Sequence edits in a minibinder against a bacterial DUF2147 domain-containing protein

The target is a bacterial DUF2147 domain-containing protein.

Target sequence: MKTVLTSAAIFLLISFTVADQLTGRWESKRSEKGNVTGVVFKSDTSFEAYINKKPFVSGQYTYRDNIFSFVDNGCEGKRGVYKIVFFSNNDSLRFEPVTDSCDQRRGGMSRLVLGRVK

Starting binder sequence: NPFNSSEKALAKALIMYLAFNQGSSMSFGLSIEKTKHYIKILEEFIERGDDEFKDIYKQILEALKEELKELEAAAQ

Modelled complex:
């Protein structure tokens, strides 16, 4: 009985940890021109991106199996699909493009590195 | 508002590009024609807009003009 309960608890904890990895606030380092980019991923599966604390785009996303799929109000409703790669003990993330026909977004997203804001 | 919804969406996409590009060099990967088109749109946004993003539009405009010079030099 104790071993079974322990195994069930471990599975649930792993499940919750994966589901919660993205939710929260993430920010870039300051660029050479002095800009800081951030994104808040909300639990209602909306997000808001900002530059220098000023929101400029928002949208809706799904996140499953490390695949981030989203639409925003800056790319004519075009859906973007990216693999999120966590690194630095899951305190940093980057985006690998899977498909995105919004050229300006795809170019930027491929270079974006975000750190978790605690 | 003198700009259609597609032009407004383009401005947001250009802000995304600047905001997400953390490198010391910016390349938009655009044709000369598209680069000139985006420069014109941003100049109109800066001139006509009382917009909290004017400083950001100016940074993007500077980067686009620098890339245009490089593109035109490479084409000659």
């Amino acid at each position: 009985m104790k071993t079974v309960l322990t195994s069930a608890a471990i599975f649930l904890l792993i499940s919750f940890t994966v589901a919660d990895q993205l939710t929260g606030r993430w920010e870039s380092k300051r660029s050479e021109k002095g800009n800081v980019t951030g994104v808040v991923f909300k639990s209602d599966t909306s997000f808001e991106a900002y530059i220098n604390k000023k929101p400029f785009v928002s949208g809706q996303y799904t996140y499953r199996d490390n695949i981030f799929s989203f639409v925003d109000n800056g790319c004519e409703g075009k859906r973007g699909v990216y693999k999120i790669v966590f690194f630095s003990n899951n305190d940093s993330l980057r985006f690998e493009p899977v498909t995105d026909s919004c050229d300006q977004r795809r170019g930027g997203m491929s270079r974006l590195v975000l750190g978790r804001v605690k | 508002n003198p700009f259609n919804s597609s032009e407004k969406a383009l401005a947001k996409a250009l802000i995304m590009y600047l905001a997400f590009n953390q490198g010391s060099s910016m390349s938009f990967g655009l044709s000369i024609e598209k680069t000139k088109h985006y420069i014109k749109i941003l100049e109109e946004f800066i001139e006509r807009g009382d917009d909290e993003f004017k400083d950001i539009y100016k940074q993007i405009l500077e980067a686009l003009k620098e890339e245009l010079k490089e593109l035109e030099a490479a084409a000659q």

All structures here are predictions, and every binding outcome is inferred from them rather than measured.

1. The first variant makes I15→E, Y17→F, A19→V and E52→D in the starting binder, and predicted affinity falls. The pose shifts: binder position 15 moves from target F56 to C75 and C102, position 17 from Q104 to N35 and I51, and position 19 from T37, I51 and F56 to Q104. D52 forms a salt bridge with target K54, but binder Y38 loses its hydrogen bond to target Q104. Placing a charge against an aromatic ring at position 15 may drive the shift, although no edit is isolated. The starting binder remains the parent sequence.

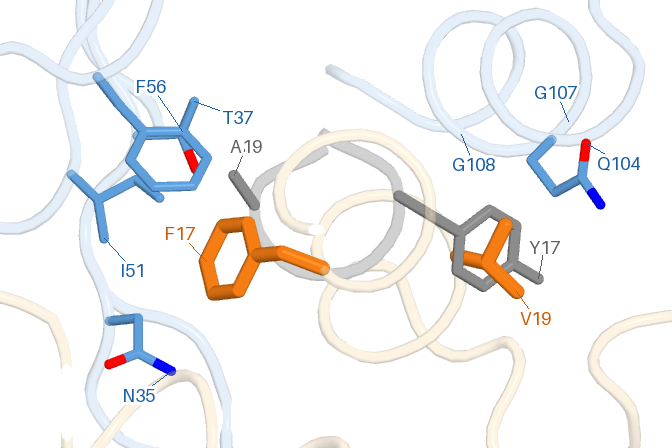
Binder edits Y17→F and A19→V, with old side chains in gray, new ones in orange, and target residues including N35, I51, F56 and Q104 in blue. Only one of the repeated predictions is pictured each time, with dashes for its possible hydrogen bonds; only those that persist from model to model count as bonds in the text.

2. With M16→Q and A19→M, predicted affinity falls. Binder M16 lies against target F56, V57, G74 and R105, whereas glutamine keeps only F56. M19 retains target I51 but gives up F56 and T37, including the backbone hydrogen bond to T37. Binder K12 gains contact with target V57, but both edited sites lose partners, and either could be responsible.

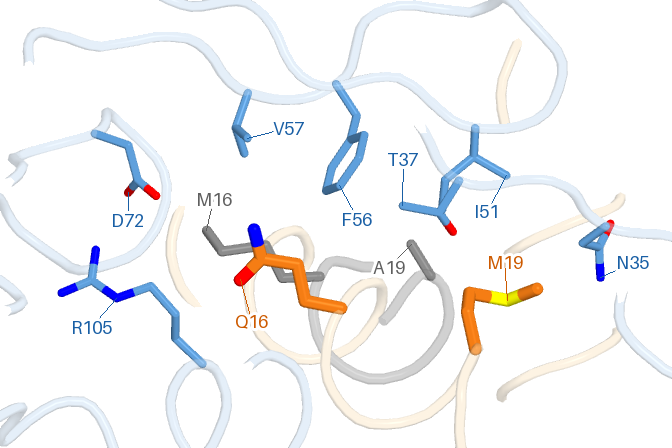
M16→Q and A19→M, shown with target T37, I51, F56, V57 and R105.

3. A19→E alone lowers predicted affinity. The glutamate hydrogen-bonds to target N35 but leaves T37, I51 and F56, where alanine rests. Binder A9 picks up a contact with target C75. The likely explanation is that a carboxylate suits this largely nonpolar patch poorly, and the new hydrogen bond does not repay the lost packing.

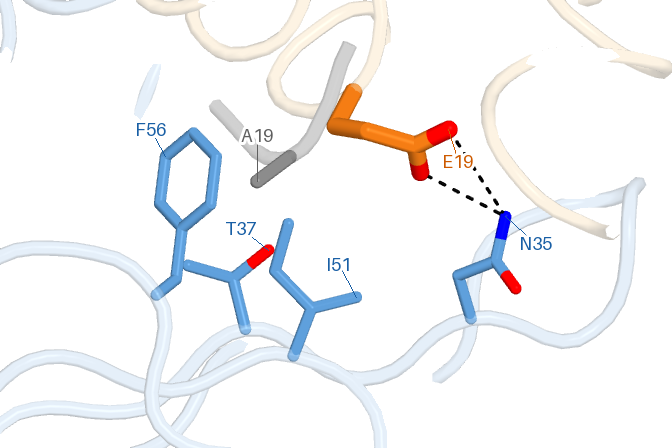
A19→E beside target N35, T37, I51 and F56.

4. When M16→Q is paired with A19→I, predicted affinity falls. Q16 reaches target F56 and R105 but not V57 or G74, and I19 touches only target I51. Binder K12 adds contacts with target F56 and V57, while binder I56 separates from target I51. Because M16→Q is present both here and in variant 2, neither shows whether a larger hydrophobic residue at position 19 is itself harmful.

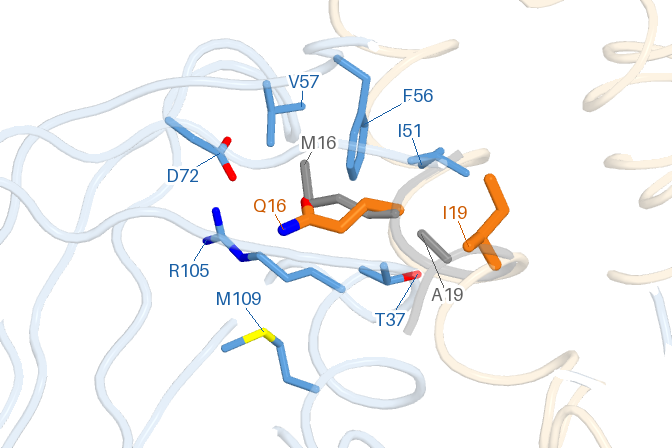
M16→Q and A19→I among target T37, I51, F56, V57 and R105.

5. With Y17→R and N21→S, predicted affinity rises. In the binder's first helix, R17 keeps the tyrosine's contact with target Q104, adds a hydrogen bond to it and reaches G107. Loop residue S21 only grazes target G108 and R111. The backbone of binder F28 also bonds to target Q104, while the bond from binder Y38 disappears. Arginine's reach and hydrogen-bond donors plausibly explain the gain, though the edits are not separated. This variant becomes the parent sequence.

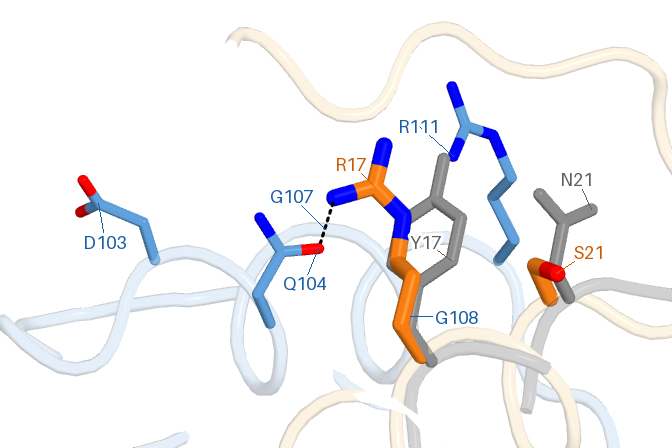
Y17→R and N21→S, shown with target Q104, G107, G108 and R111.

6. Combining M16→Q, S21→N, Q59→E and A74→E makes predicted affinity fall. Q16 hydrogen-bonds to target D72 and stays against F56 and R105, but loses G74 and C75. The other edits alter little: N21 is marginal to the interface, E59 preserves the contacts with target K33 and N35, and binder position 74 has no lasting partner. M16→Q is the likeliest cause, as methionine probably fills this site better than a polar amide, but the added negative charges may also count.

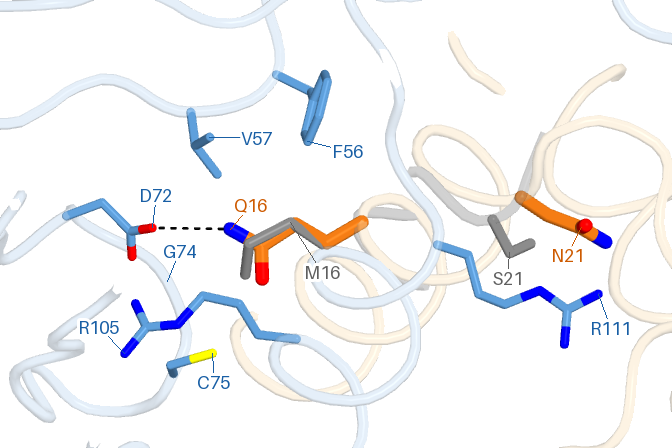
M16→Q and S21→N with target F56, D72, G74, C75, R105 and R111.

7. The binder loop edits E52→D and F53→S lower predicted affinity. D52 lacks the backbone hydrogen bond that E52 makes to target K54 and scarcely reaches that residue. F53 covers target I51, K54 and F56, whereas serine makes no consistent contact. Removing the ring probably exposes nonpolar surface, although its cost cannot be separated from that of the lost bond.

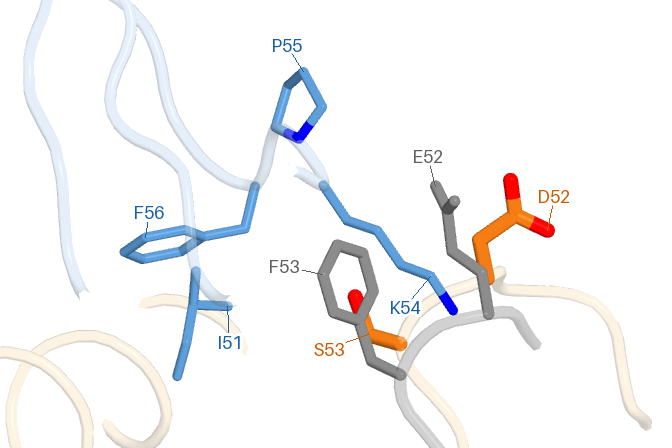
F53→S and E52→D near target I51, K54, P55 and F56.

8. For M16→A with F20→W, predicted affinity falls. Alanine retains only target F56, losing D72, G74, C75 and R105. The bulkier W20 extends to target V39 and A49 but loses F56 and a backbone hydrogen bond with L112. Binder L14 also leaves target Q104, and R17 loses its bond to Q104 and its contact with G107. A gap at position 16, crowding at position 20, or both may unsettle the helix.

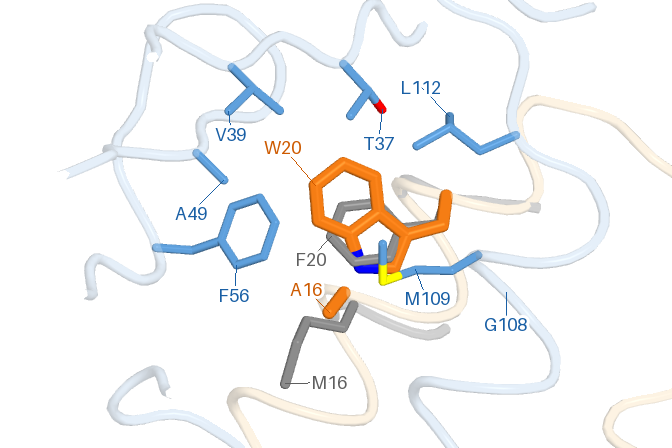
F20→W and M16→A among target T37, V39, A49, F56, M109 and L112.

9. A19→V alone raises predicted affinity. Valine sits against target N35 and I51, giving up alanine's contact with F56 and its packing and backbone bond with T37. Nearby, binder K12 gains target F56 and a hydrogen bond to the N73 backbone, and M16 trades target G74 for V57. A modest increase in nonpolar bulk may seat the helix better, even though binder Q22 and F53 lose target S28 and I51, respectively. The fall in variant 1 therefore probably reflects its other edits or its different background. V19 joins R17 and S21 in the parent sequence.

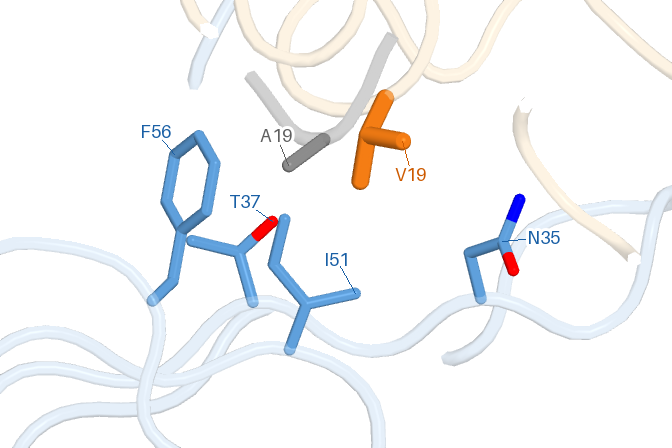
A19→V beside target N35, T37, I51 and F56.

10. F20→Y leaves predicted affinity essentially unchanged. Tyrosine meets the same target residues as phenylalanine: T37, F56, G108, M109 and L112. The shared ring appears to do the work, with the hydroxyl tolerated but offering no evident advantage. The parent sequence keeps F20.

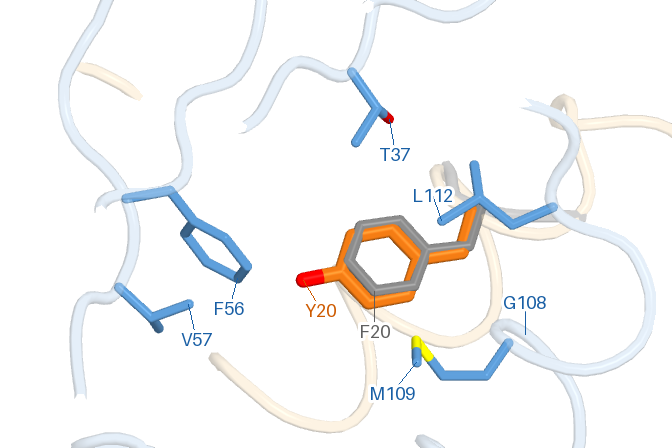
F20→Y among target T37, F56, G108, M109 and L112.

11. With S6→K and I15→Q, predicted affinity falls sharply. In the parent sequence, S6 only brushes target E76, while I15 rests on target F56. The variant cannot be placed reliably on the target, so its contacts are unknown. Loss of a hydrophobic partner for F56 is the more plausible cause, but this pair does not establish it.

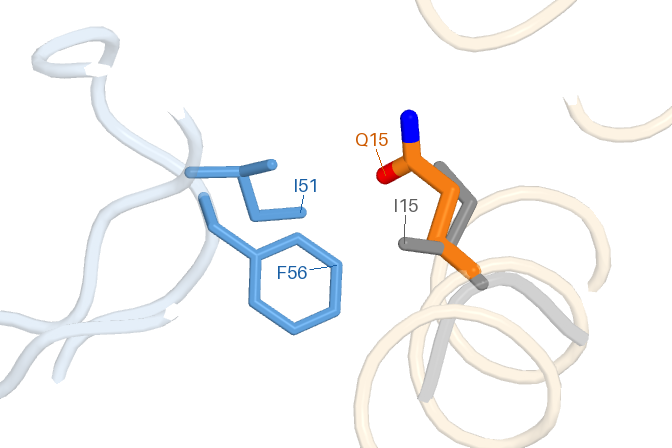
I15→Q, shown with target I51 and F56.

12. The edits I15→L, R17→E, L30→A and F53→G bring a large fall in predicted affinity. No dependable binding pose emerges, leaving only the former contacts as a guide. Binder I15 and F53 both touch target F56, F53 also meets K54, R17 lies along Q104 and G107, and L30 just reaches Q104. Reshaping one partner of F56, removing another and reversing the charge at position 17 could each contribute.

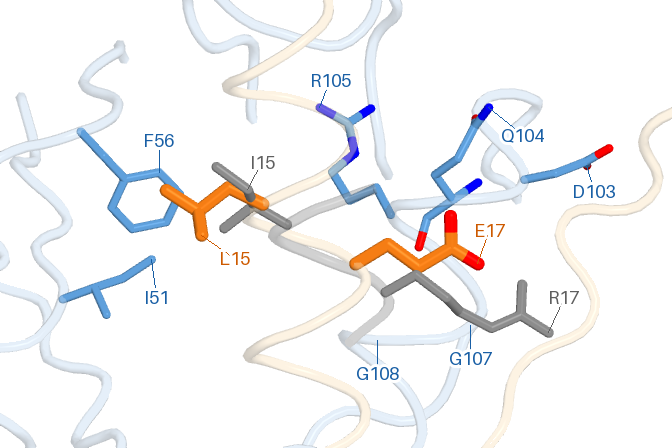
R17→E and I15→L with target I51, F56, D103, Q104 and G107.

13. When A9→S, F20→Y, S21→N and E52→D are combined, predicted affinity rises. Where A9 only skims target C75 and E76, serine contacts both and hydrogen-bonds to the E76 backbone. Y20 preserves the ring's contacts. N21 sits more loosely against target R111 than S21, but neighbouring binder Q22 gains a backbone-to-backbone bond with R111. D52 still touches target K54, without the earlier backbone bond. The new bonds at either end of the first helix may explain the gain, though no single edit can be credited. All four pass into the parent sequence.

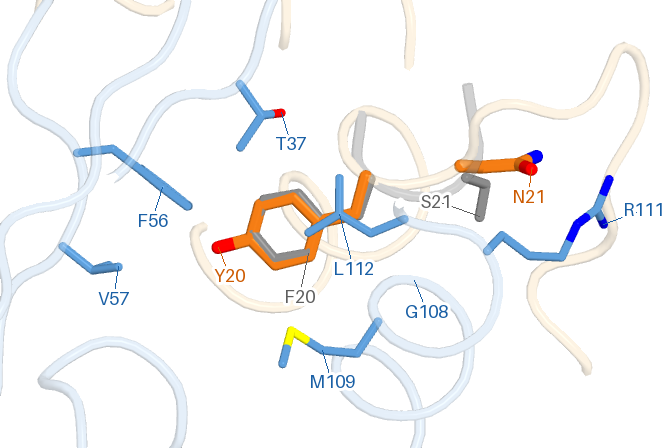
F20→Y and S21→N with target T37, F56, M109, R111 and L112.

14. On its own, I15→Q makes predicted affinity fall steeply. Glutamine still touches target F56, so the local contacts do not explain the size of the fall. Elsewhere, binder Y20 loses target F56, and binder Q22 and Q59 lose their bonds to the backbones of target R111 and K33, respectively. A polar amide probably supports the ring less well than isoleucine, loosening the wider interface. This edit could also account for the result of variant 11.

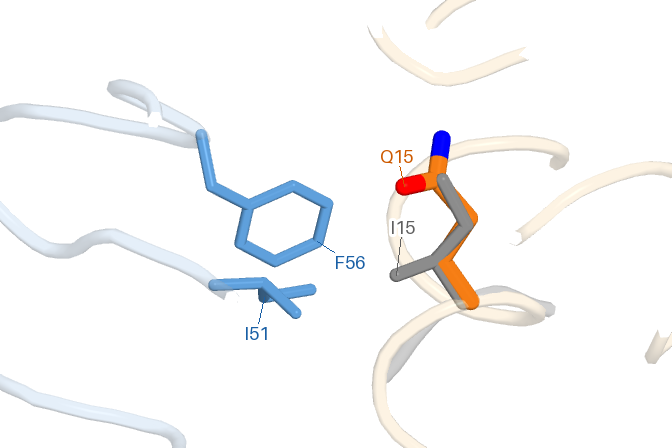
I15→Q beside target I51 and F56.

15. After S25→G, predicted affinity is about level with that of the parent sequence. This binder loop position makes only glancing contact with target R111 as either residue. Binder Q22 gains packing against R111 and the S24 backbone bonds to it, while Y20 loses target F56. These changes may offset each other or simply matter little. S25 is retained.

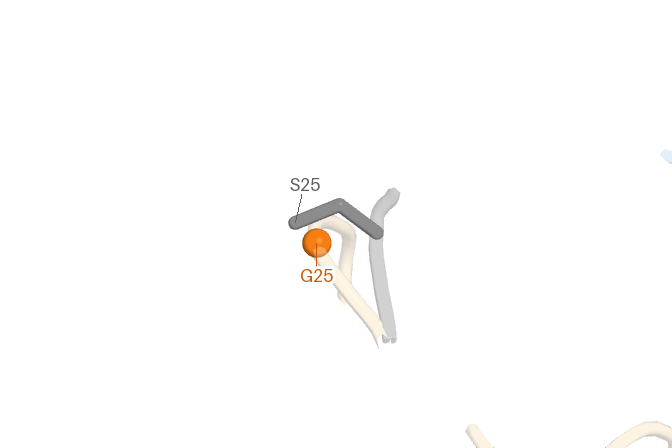
S25→G in the binder, with no target residue near enough to be drawn.

16. With I15→Y, Y20→Q, L30→Q and Q59→W, predicted affinity falls far below that of the parent sequence. The modelled pose is too uncertain to assign new contacts. The edits replace the isoleucine on target F56, the ring lodged among target T37, F56, G108, M109 and L112, and the glutamine bonded to target K33 and N35. Binder L30 is peripheral, so the other three are likelier causes, in unknown proportions.

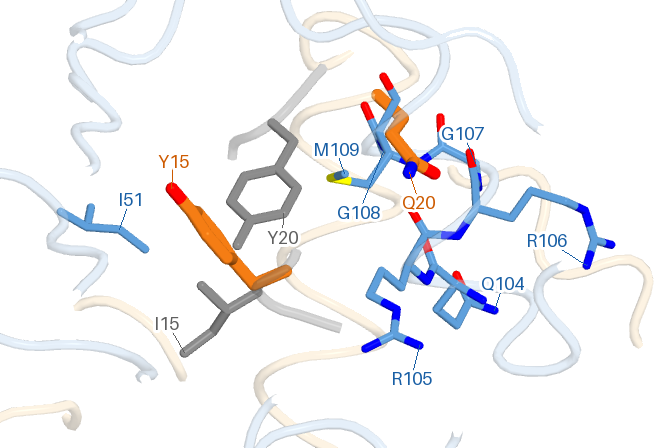
Y20→Q and I15→Y, overlaid on the parent pose, with target I51, Q104, R105, G108 and M109.

17. Together, K12→L, M16→D, S24→Y and L30→T cause a large fall in predicted affinity. The variant has no reliable placement on the target. In the parent sequence, K12 contacts target F56 and G74 and bonds to the N73 backbone, while M16 spans target F56, V57, G74, C75 and R105. Binder S24 and L30 lie at the fringe. Leucine's side chain cannot donate a hydrogen bond, and aspartate is short and costly to bury, so these two edits are the main suspects.

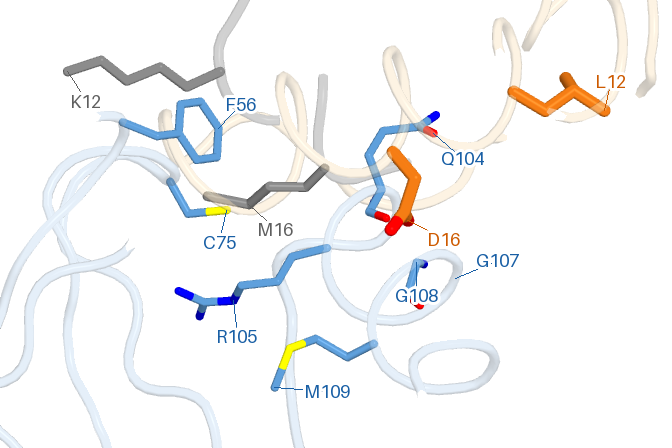
M16→D and K12→L, overlaid on the parent pose, with target F56, C75, Q104, R105 and M109.

The best design overall is variant 13, which has a confidently modelled interface and far higher predicted affinity than the starting binder. It carries A9→S, Y17→R, A19→V, F20→Y and E52→D, with position 21 back at its original asparagine.

Final binder sequence: NPFNSSEKSLAKALIMRLVYNQGSSMSFGLSIEKTKHYIKILEEFIERGDDDFKDIYKQILEALKEELKELEAAAQ

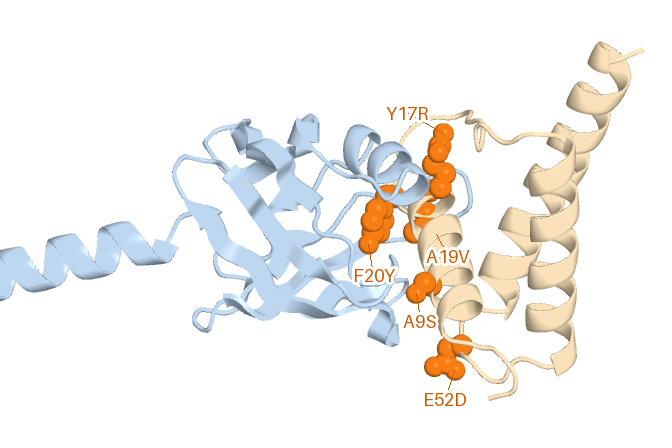
The whole final complex, with the target in pale blue, the binder in pale orange and side chains that differ from the start as orange spheres.

The predictions favor a binder whose first helix presents a hydrophobic face to target F56 and its neighbours. That face has isoleucine at binder position 15, methionine at 16 reaching toward target V57 and R105, valine at 19 against target N35 and I51, and phenylalanine or tyrosine at 20 beside target M109 and L112. Binder F53 adds an aromatic contact from a loop. Single edits support the choices at positions 15, 19 and 20, while those at 16 and 53 rest on combined edits.

Around this face, the favored designs place hydrogen-bonding side chains: serine at 9 for the target E76 backbone, lysine at 12 for the N73 backbone, arginine at 17 for Q104, and glutamine at 59 for K33 and N35. None of these is tested alone. The predictions argue most directly against glutamine at 15 and glutamate at 19, and less directly against short or polar residues at 16 and removal of the rings at 20 or 53. They favor adding polar contacts at the rim while keeping the centre nonpolar.